# Designing a minibinder for a histidine phosphatase family protein

A methionine on one helix of the target, a histidine phosphatase family protein, marks a site otherwise rich in phenylalanine, histidine and alanine. Against it lies a two-helix minibinder of 64 residues. All structures and binding outcomes here are computed, not measured.

Target: MAELFLVRHGQASFGTDDYDRLSAAGKQQGVWLGEYFAQQALTFDRVICGTLNRHAQTVDAILRGMGREGAPVDRHPGLNEYDFHGLFAAAAHDYPDIARLAAGSMKEHFRALRQVLQLWSEDKLGDAAPETWAHFQQRVAEARAAIRHGGGRRVLAVSSGGPIAVTVQQVLAAPPSSAIALNLQIRNSSLSQFFFNADAIHLASFNGIPHLEDPERHALRTYG

Starting binder: DDDLSEEERLAKLKSFAKFFLSMAKIVLEVLKKSGASEEEIEEIIKLYSDGLKKMIEEFFEMYN

Folding the sequences together gives this model.
């Protein structure tokens, strides 16, 4: 009977002094999503995000678009992204062919990224990995439990592609390869929806971008 | 959707190039810590430099 609206943060700024912050486009994505929620007459009893700055900034942008600035926001580190650069470093150390593949064509580059995540999911990156796949799975499950048991009939949660993909994987009881495939598809400011109660959680929709369907907004359909 | 402005296309290319180069930097750091020879390091620099050039060419072909 309760609803979860799980949002990936807006586009992040890259190559700045504070790379853990939204770009102008990312802030705009958040505001437009908030306006979409207001247009649908949606209100949230509870708002939660990860502890990263870009998560908080996305929440702020959404609430601004809804005209609900200043609403209380809970923070949960289980919603934080994994450290891909640390995983890649671990993979490059033990699997030098992956480092060479990453330097190839666009197709080869993305294949290398997927191979890093696959190795991680199989516990093959060793102690050099900043975090085990099992620990990542566990902290995402803890965040989901905090959402299910923390009250509210309509919960807004802002997170990153990794935790969203793993949430879907865990809800569907899918193999790790499914989480890896889903992670690569998740767009900035995308909306995934779930129904839940104390006993169960069900996926209703995945990776929607209704606030970016207007052709004038297509330039802000981003993955970064 | 192919209706990106030149400015938007350039911004995407810059973001991609920065990510690609950050991976190259990681590989070089791993090699240096592992005691790799100067020749091994030079080979990787060339590989990523050539790869970046090729990806830039592919990027413009995708949007032309």
């Amino acid at each position: 009977m309760a609803e979860l609206f799980l949002v990936r943060h807006g586009q992040a700024s890259f190559g700045t002094d504070d790379y853990d912050r939204l770009s102008a486009a990312g802030k705009q994505q958040g505001v437009w999503l908030g306006e979409y929620f207001a247009q649908q007459a949606l209100t949230f009893d509870r708002v939660i995000c990860g502890t990263l700055n870009r998560h908080a900034q996305t929440v702020d942008a959404i609430l601004r678009g809804m005209g609900r600035e200043g609403a209380p926001v809970d923070r949960h580190p289980g919603l934080n992204e994994y450290d891909f650069h640390g995983l890649f470093a671990a993979a490059a150390h033990d699997y030098p062919d992956i480092a060479r593949l990453a330097a190839g064509s666009m197709k080869e580059h993305f294949r290398a990224l997927r191979q890093v995540l696959q190795l991680w999911s199989e516990d093959k990156l060793g102690d050099a990995a900043p975090e085990t796949w099992a620990h990542f799975q566990q902290r995402v499950a803890e965040a989901r439990a905090a959402i299910r048991h923390g009250g509210g009939r309509r919960v807004l949660a802002v997170s990153s592609g990794g935790p969203i993909a793993v949430t879907v994987q865990q809800v569907l009881a899918a193999p790790p390869s499914s989480a890896i495939a889903l992670n690569l598809q998740i767009r900035n400011s995308s909306l995934s929806q779930f129904f839940f109660n104390a006993d169960a959680i069900h996926l209703a929709s995945f990776n929607g971008i209704p606030h970016l369907e207007d052709p004038e907004r297509h330039a802000l359909r981003t993955y970064g | 959707d192919d209706d990106l402005s030149e400015e938007e296309r350039l911004a995407k290319l810059k973001s991609f190039a920065k990510f690609f180069l950050s991976m190259a930097k990681i590989v070089l750091e791993v090699l240096k810590k592992s005691g790799a020879s100067e020749e091994e390091i030079e080979e990787i620099i060339k590989l990523y430099s050539d790869g970046l050039k090729k990806m830039i060419e592919e990027f413009f072909e995708m949007y032309n």

Each variant edits the best design so far, and its edits carry forward only if predicted binding improves.

1. Does L4E/K18R/I26T/L47Q leave binding unchanged? Binder L4 has no steady partner, while K18 touches target F14, I26 touches target H85, F88 and A89, and L47 touches target R100. No, predicted binding goes down sharply, and no reliable pose emerges. A small polar threonine probably covers the aromatic patch less well than isoleucine, though any of the edits could contribute.

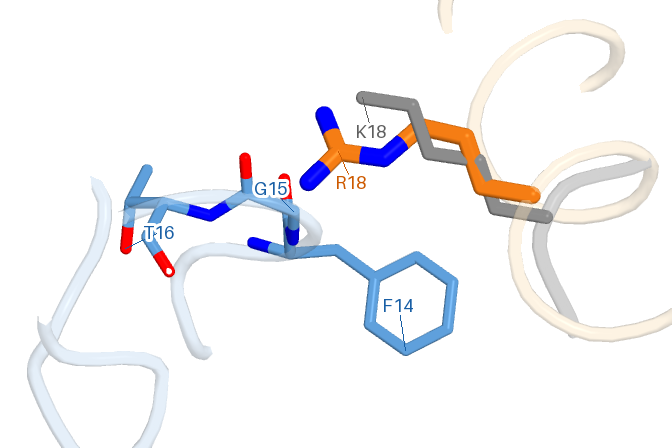
K18R overlaid on the earlier pose near target F14, G15 and T16, with the old side chain gray, the new one orange and target residues blue. Only one of the repeated predictions is pictured each time, with dashes for its possible hydrogen bonds; the text follows the consensus of the predictions, so the two can differ.

2. Binder V30 rests on target A89 and H93, and binder G51 grazes target A103 and G104. Does binding rise after V30Y/G51S? No, it is predicted to fall steeply. Y30 reaches target F88, A89, A92 and A99, and S51 hydrogen-bonds to the target M106 backbone. But the pose shifts, and binder F16, F19 and F20 each lose contact with a partner. The added bulk may unseat the first helix, despite new contacts at target A219 and R221.

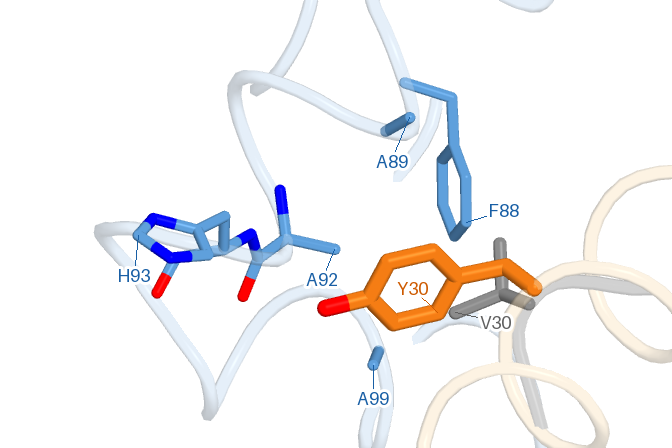
V30Y near target F88, A89, A92 and H93, with the old binder overlaid on the new pose.

3. Quick check on L4W/S15M/F20Y/E43W: gain, loss, or wash? Binder L4 is free, S15 skims target F14, F20 lies against target A103 and H109, and E43 forms a salt bridge with target R100. A large predicted loss. M15 settles on target F14 and Y20 hydrogen-bonds to the target A103 backbone, but W4 and W43 only brush the target, and binder F16 leaves target H109. Losing the charge pair plausibly outweighs the additions.

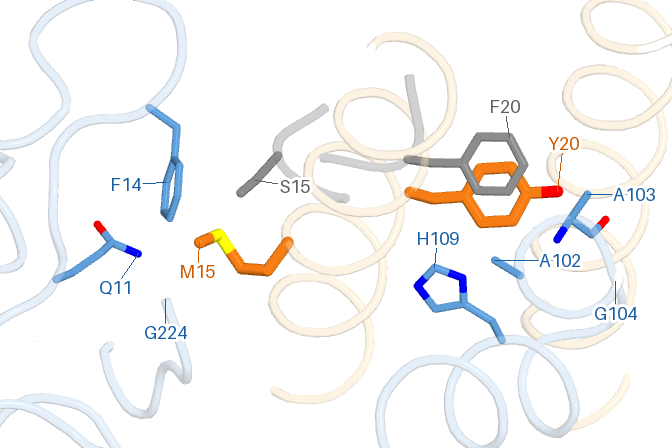
F20Y and S15M near target F14, A103 and H109.

4. Binder F16 and F20 both touch target H109, and F20 also meets target A103. Binder Y48 and E58 hydrogen-bond to the target backbone at A99 and M106, respectively. Does F16T/F20S/Y48M/E58V bind more tightly than the best design so far? No, predicted binding is much weaker, with no dependable placement. Stripping aromatic surface and backbone hydrogen bonds together probably leaves too little grip.

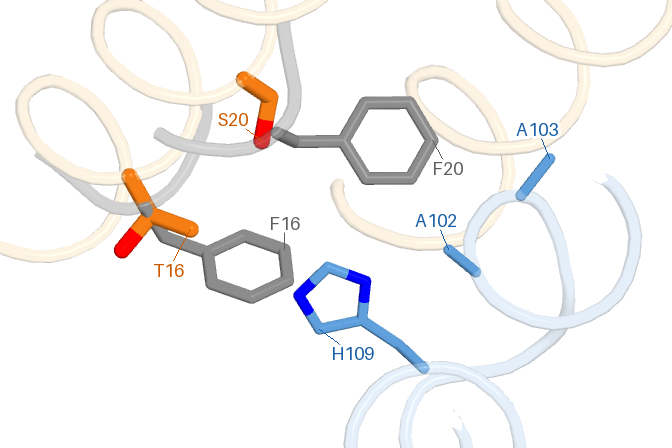
F20S and F16T overlaid on the earlier pose near target A102, A103 and H109.

5. Besides bonding to target A99, binder Y48 covers target A102 and A103, while binder F59 leans on target M106. Is Y48I/F59T a better binder, a worse one, or equivalent? Much worse, by prediction, and its position is uncertain. Isoleucine lacks tyrosine's reach and hydroxyl, and threonine offers methionine little nonpolar surface, so either edit could be responsible.

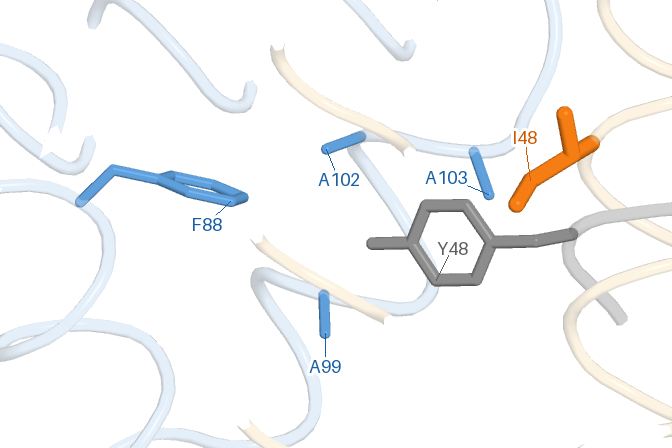
Y48I near target F88, A99, A102 and A103.

6. Binder S22 hydrogen-bonds to target H85, and binder G51 sits close to target A103 and G104. Does S22K/G51P leave binding unchanged? No, modelled binding goes far down, without a settled pose. Proline tends to break helices, and lysine is probably too long to reproduce serine's bond.

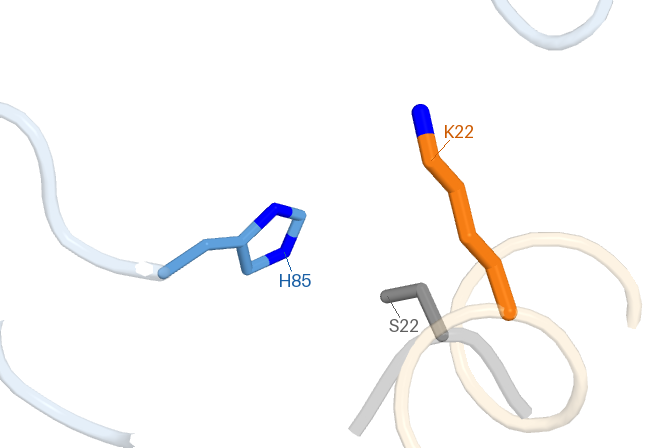
S22K overlaid on the earlier pose beside target H85.

7. Does binding rise after L4V/F19I/Y48V/K54Q? Binder L4 and K54 have no lasting contacts, F19 nestles against target F84 and L113, and Y48 spans target A99, A102 and A103. No, predicted binding falls heavily, and the complex cannot be modelled reliably. Replacing contacting rings with shorter, branched side chains is the likeliest cause.

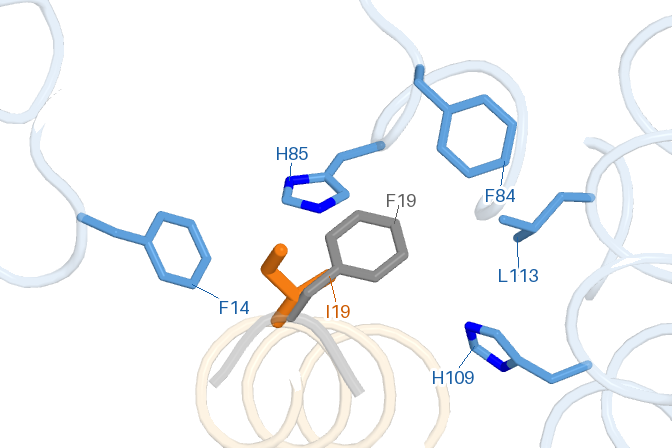
F19I overlaid on the earlier pose near target F84, H85 and L113.

8. Binder F16 touches target H109, I44 grazes target R100, M55 meets target M106 and H109, and E58 lies on target S105 while bonding to the M106 backbone. Is F16L/I44M/M55I/E58D a gain, a loss, or a wash? A predicted gain, and all four edits carry forward. L16 meets target F110, M44 still only grazes R100, and I55 keeps methionine's partners. D58 retains the backbone bond and also presses against M106. Elsewhere, binder K54 reaches target S105, and binder M23 trades target H109 and L113 for H85. Shorter side chains may fit more snugly around M106, but no edit is tested alone.

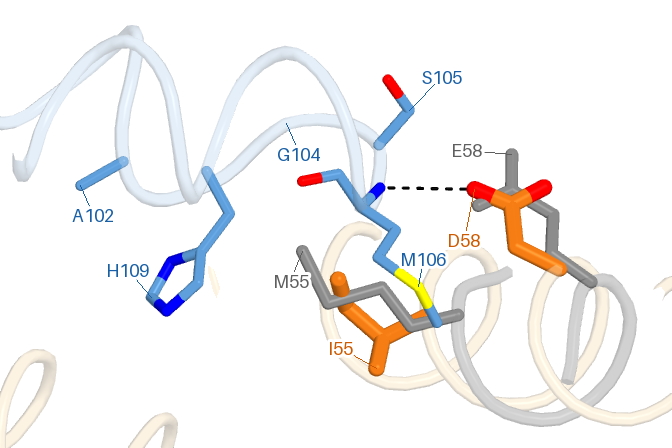
M55I and E58D near target S105, M106 and H109.

9. Binder F20 contacts target A103 and H109, and binder Y48 bonds to the target A99 backbone. Does F20Y/Y48V bind more tightly than the best design so far? No, computed binding is far weaker, and no trustworthy pose remains. Valine cannot supply the lost hydrogen bond, and an extra hydroxyl at position 20 apparently does not compensate.

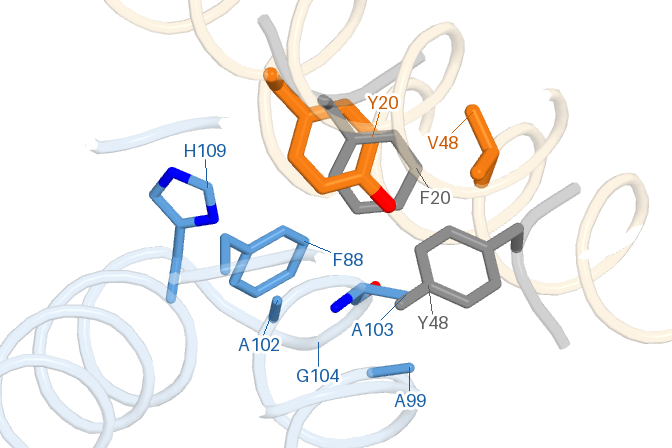
F20Y and Y48V near target A99, A103 and H109.

10. Is S22M/Y48I/G51S/M62W better, worse, or equivalent? Binder S22 and Y48 bond to target H85 and A99, respectively, G51 skims target A103 and G104, and M62 touches target M106. Far worse in the prediction, with no clear placement. Both hydrogen-bonding hydroxyls disappear while positions 51 and 62 grow, so lost bonds and crowding may each contribute.

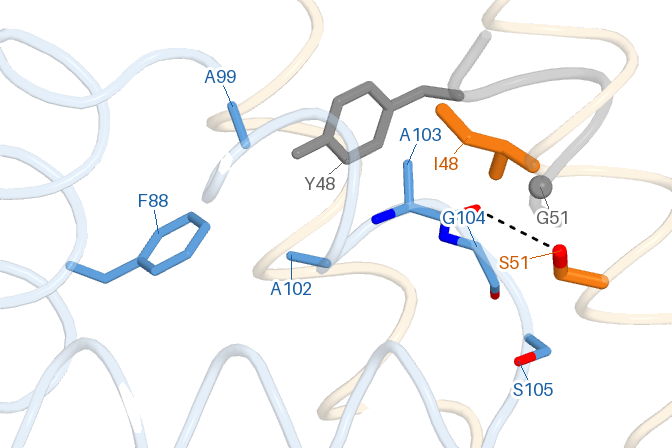
Y48I and G51S near target A99, A103 and G104.

11. Binder L10 has no steady contact, F19 meets target F84 and L113, M23 lies against target F84, H85 and F88, and S34 just reaches target H93. Does L10A/F19M/M23L/S34Q leave binding unchanged? No, predicted binding drops greatly, and the pose is unresolved. Losing the F19 ring is a plausible cause, though this variant cannot separate the edits.

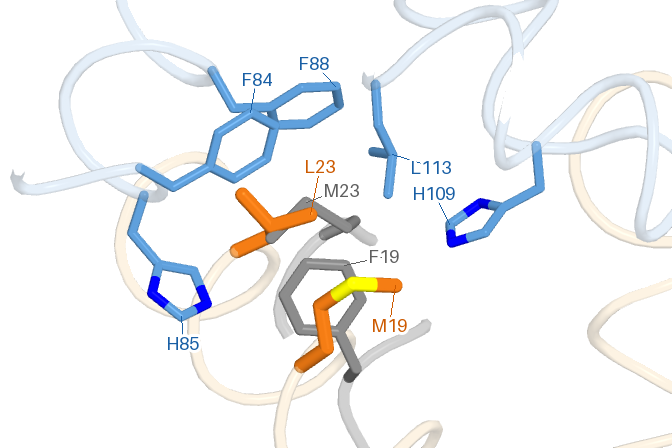
M23L and F19M overlaid on the earlier pose near target F84, F88 and L113.

12. Binder G51 passes close to target A103 and G104, and binder F59 covers target M106. Does binding rise after G51Y/F59M? No, it is expected to fall a long way, and no convincing complex forms. Serine, proline and now tyrosine at position 51 all accompany losses, suggesting little room there, although each comes with other edits.

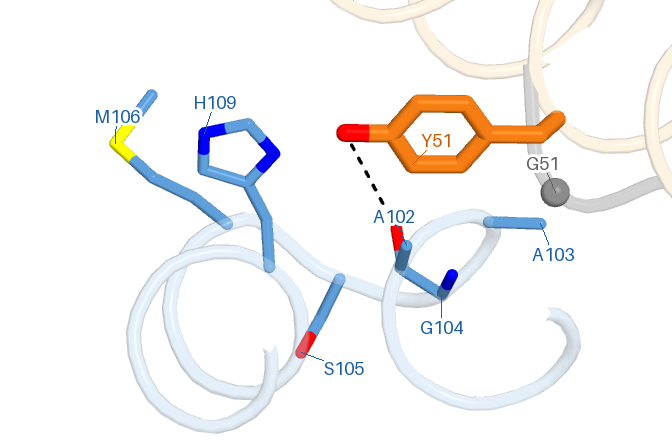
G51Y near target A103, G104, S105 and M106.

13. Quick check on M23L/S34Q: gain, loss, or wash? Binder M23 touches target F84, H85 and F88, while binder S34 hardly reaches target H93. A predicted gain, and both edits are kept. L23 rests on F88 alone, and Q34 lies against H93 and hydrogen-bonds to its backbone. Glutamine's longer reach may explain the gain, though leucine could also help. Variant 11 contains these same edits, so its loss points to L10A, F19M or both.

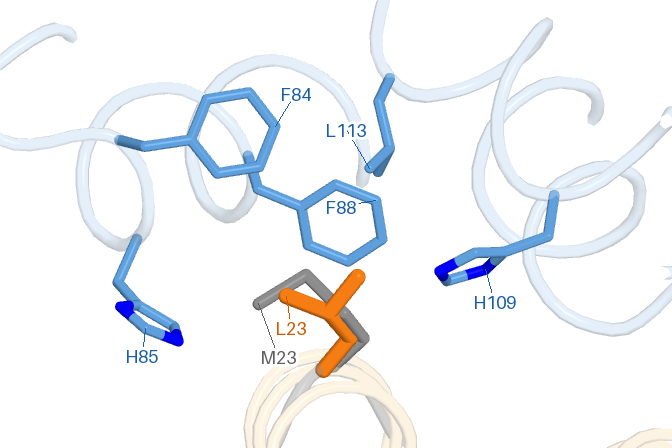
M23L near target F84, H85 and F88.

14. Binder V27 sits against target F88 and A99, and binder Y48 bonds to the backbone of that same alanine. Does V27K/Y48F bind more tightly than the best design so far? No, modelled binding is much weaker, with no secure pose. Lysine brings charge to a nonpolar spot, and phenylalanine keeps the ring but drops the bonding hydroxyl. Either could account for the result.

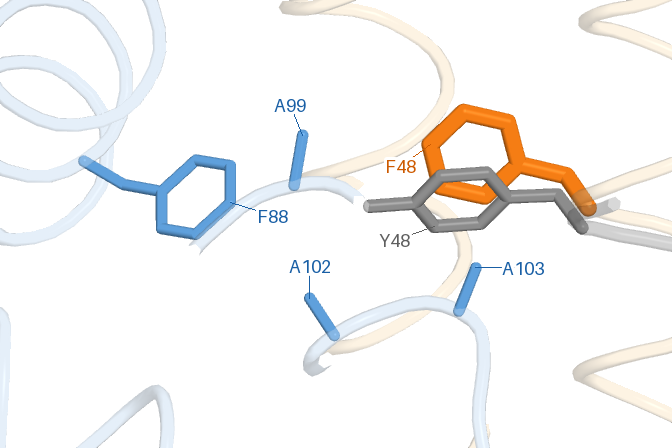
Y48F near target F88, A99, A102 and A103.

15. Binder S15 brushes target F14, I55 contacts target M106 and H109, and E29 and N64 have no steady partners. Is S15P/E29D/I55L/N64G better, worse, or equivalent? A much worse binder, as predicted. It adopts a different pose, with L55 on target L172 and the other new residues making no lasting contact. Proline may distort the first helix, so leucine cannot be assigned the blame.

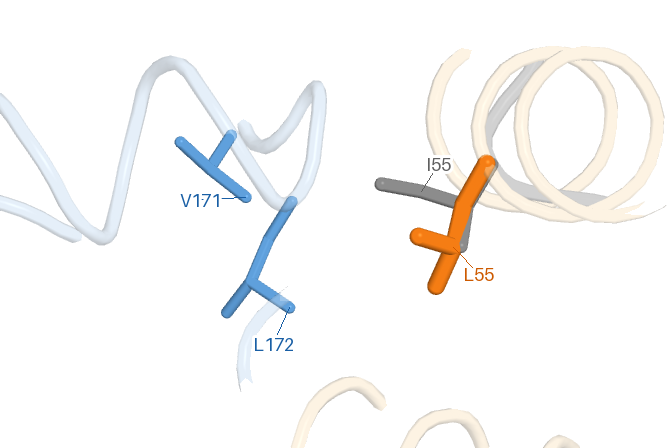
I55L near target V171 and L172, with the old binder overlaid on the new pose.

16. Does V27L/M44Q/I55Y/M62W leave binding unchanged? Binder V27 meets target F88 and A99, M44 now rests on target R100, and I55 and M62 both touch target M106, with I55 also on H109. No, predicted binding goes down steeply, and the binder has no well-defined position. Larger side chains at 27, 55 and 62 probably overfill spaces that are already occupied.

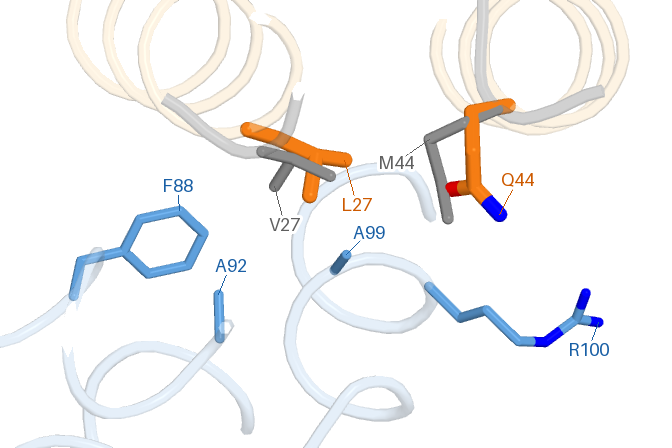
V27L and M44Q near target F88, A92, A99 and R100.

17. Binder A11 has no steady partner, and binder F19 sits among target F84, H85 and L113. Does binding rise after A11S/F19M? No, computed binding falls sharply. S11 merely skims target Q11 and T222, and M19 only brushes target H85 and H109. Binder E43 loses its salt bridge to target R100, and binder K54 leaves target S105. Together with variants 7 and 11, this suggests that position 19 needs a broad ring, and that nonpolar character alone is not enough.

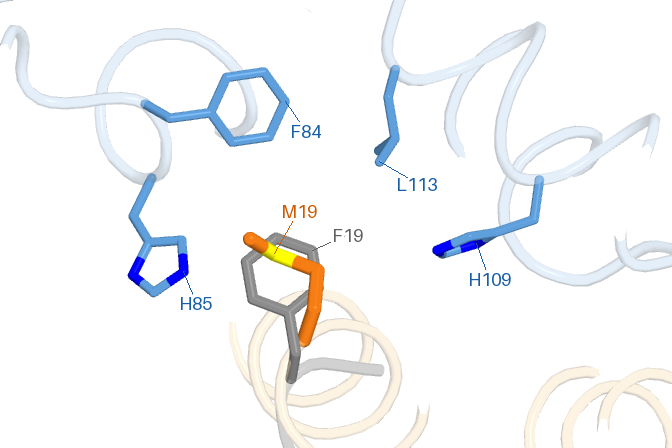
F19M near target F84, H85, H109 and L113.

18. Binder K18 now lies against target G15, and binder M62 against target M106. Is K18F/M62K a gain, a loss, or a wash? A predicted wash, so neither edit is kept. F18 still touches G15, while K62 has no steady contact. Both positions seem peripheral, although opposing effects could cancel.

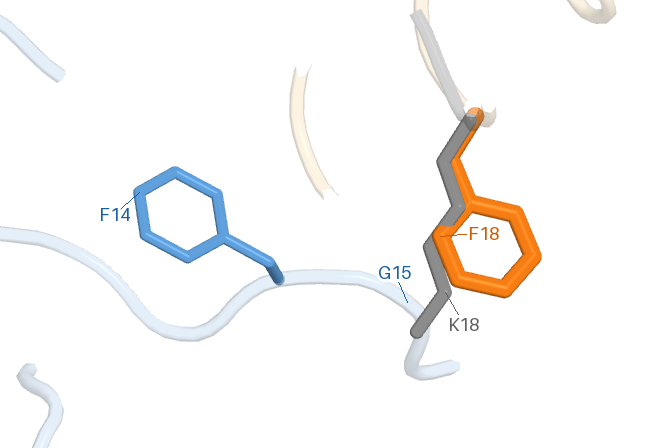
K18F near target F14 and G15.

The best design overall is variant 13, which carries F16L/M23L/S34Q/I44M/M55I/E58D. It is predicted to bind far better than the starting binder, and its interface is modelled with confidence.

Final binder: DDDLSEEERLAKLKSLAKFFLSLAKIVLEVLKKQGASEEEIEEMIKLYSDGLKKIIEDFFEMYN

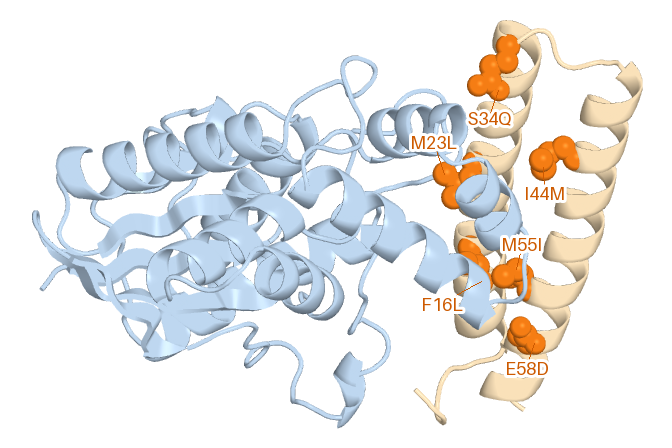
The whole final complex, with the target pale blue, the binder pale orange and side chains that differ from the start as orange spheres.

What does this target want from a binder? Because every variant combines edits, the preferences are inferences. On the first helix, the predictions favor phenylalanine at 19, against target F84, H85 and L113, and at 20, against target A103 and H109. Moderately sized nonpolar residues fill in around them: binder L16 on target F110, and binder L23, I26, V27 and V30 around target F88 and A89. Binder S22 and Q34 add hydrogen bonds to target H85 and the H93 backbone.

On the second helix, the predictions favor tyrosine at 48, with its ring over target A102 and A103 and its hydroxyl bonded to the A99 backbone. They also favor an acid at 43 for target R100, glycine at 51, and binder I55, D58 and F59 around target M106. Positions 18 and 62 appear more forgiving. The changes to avoid are proline in either helix, loss of the rings at 19, 20 or 48, charge at 27, and extra bulk at 30, 51 or 55.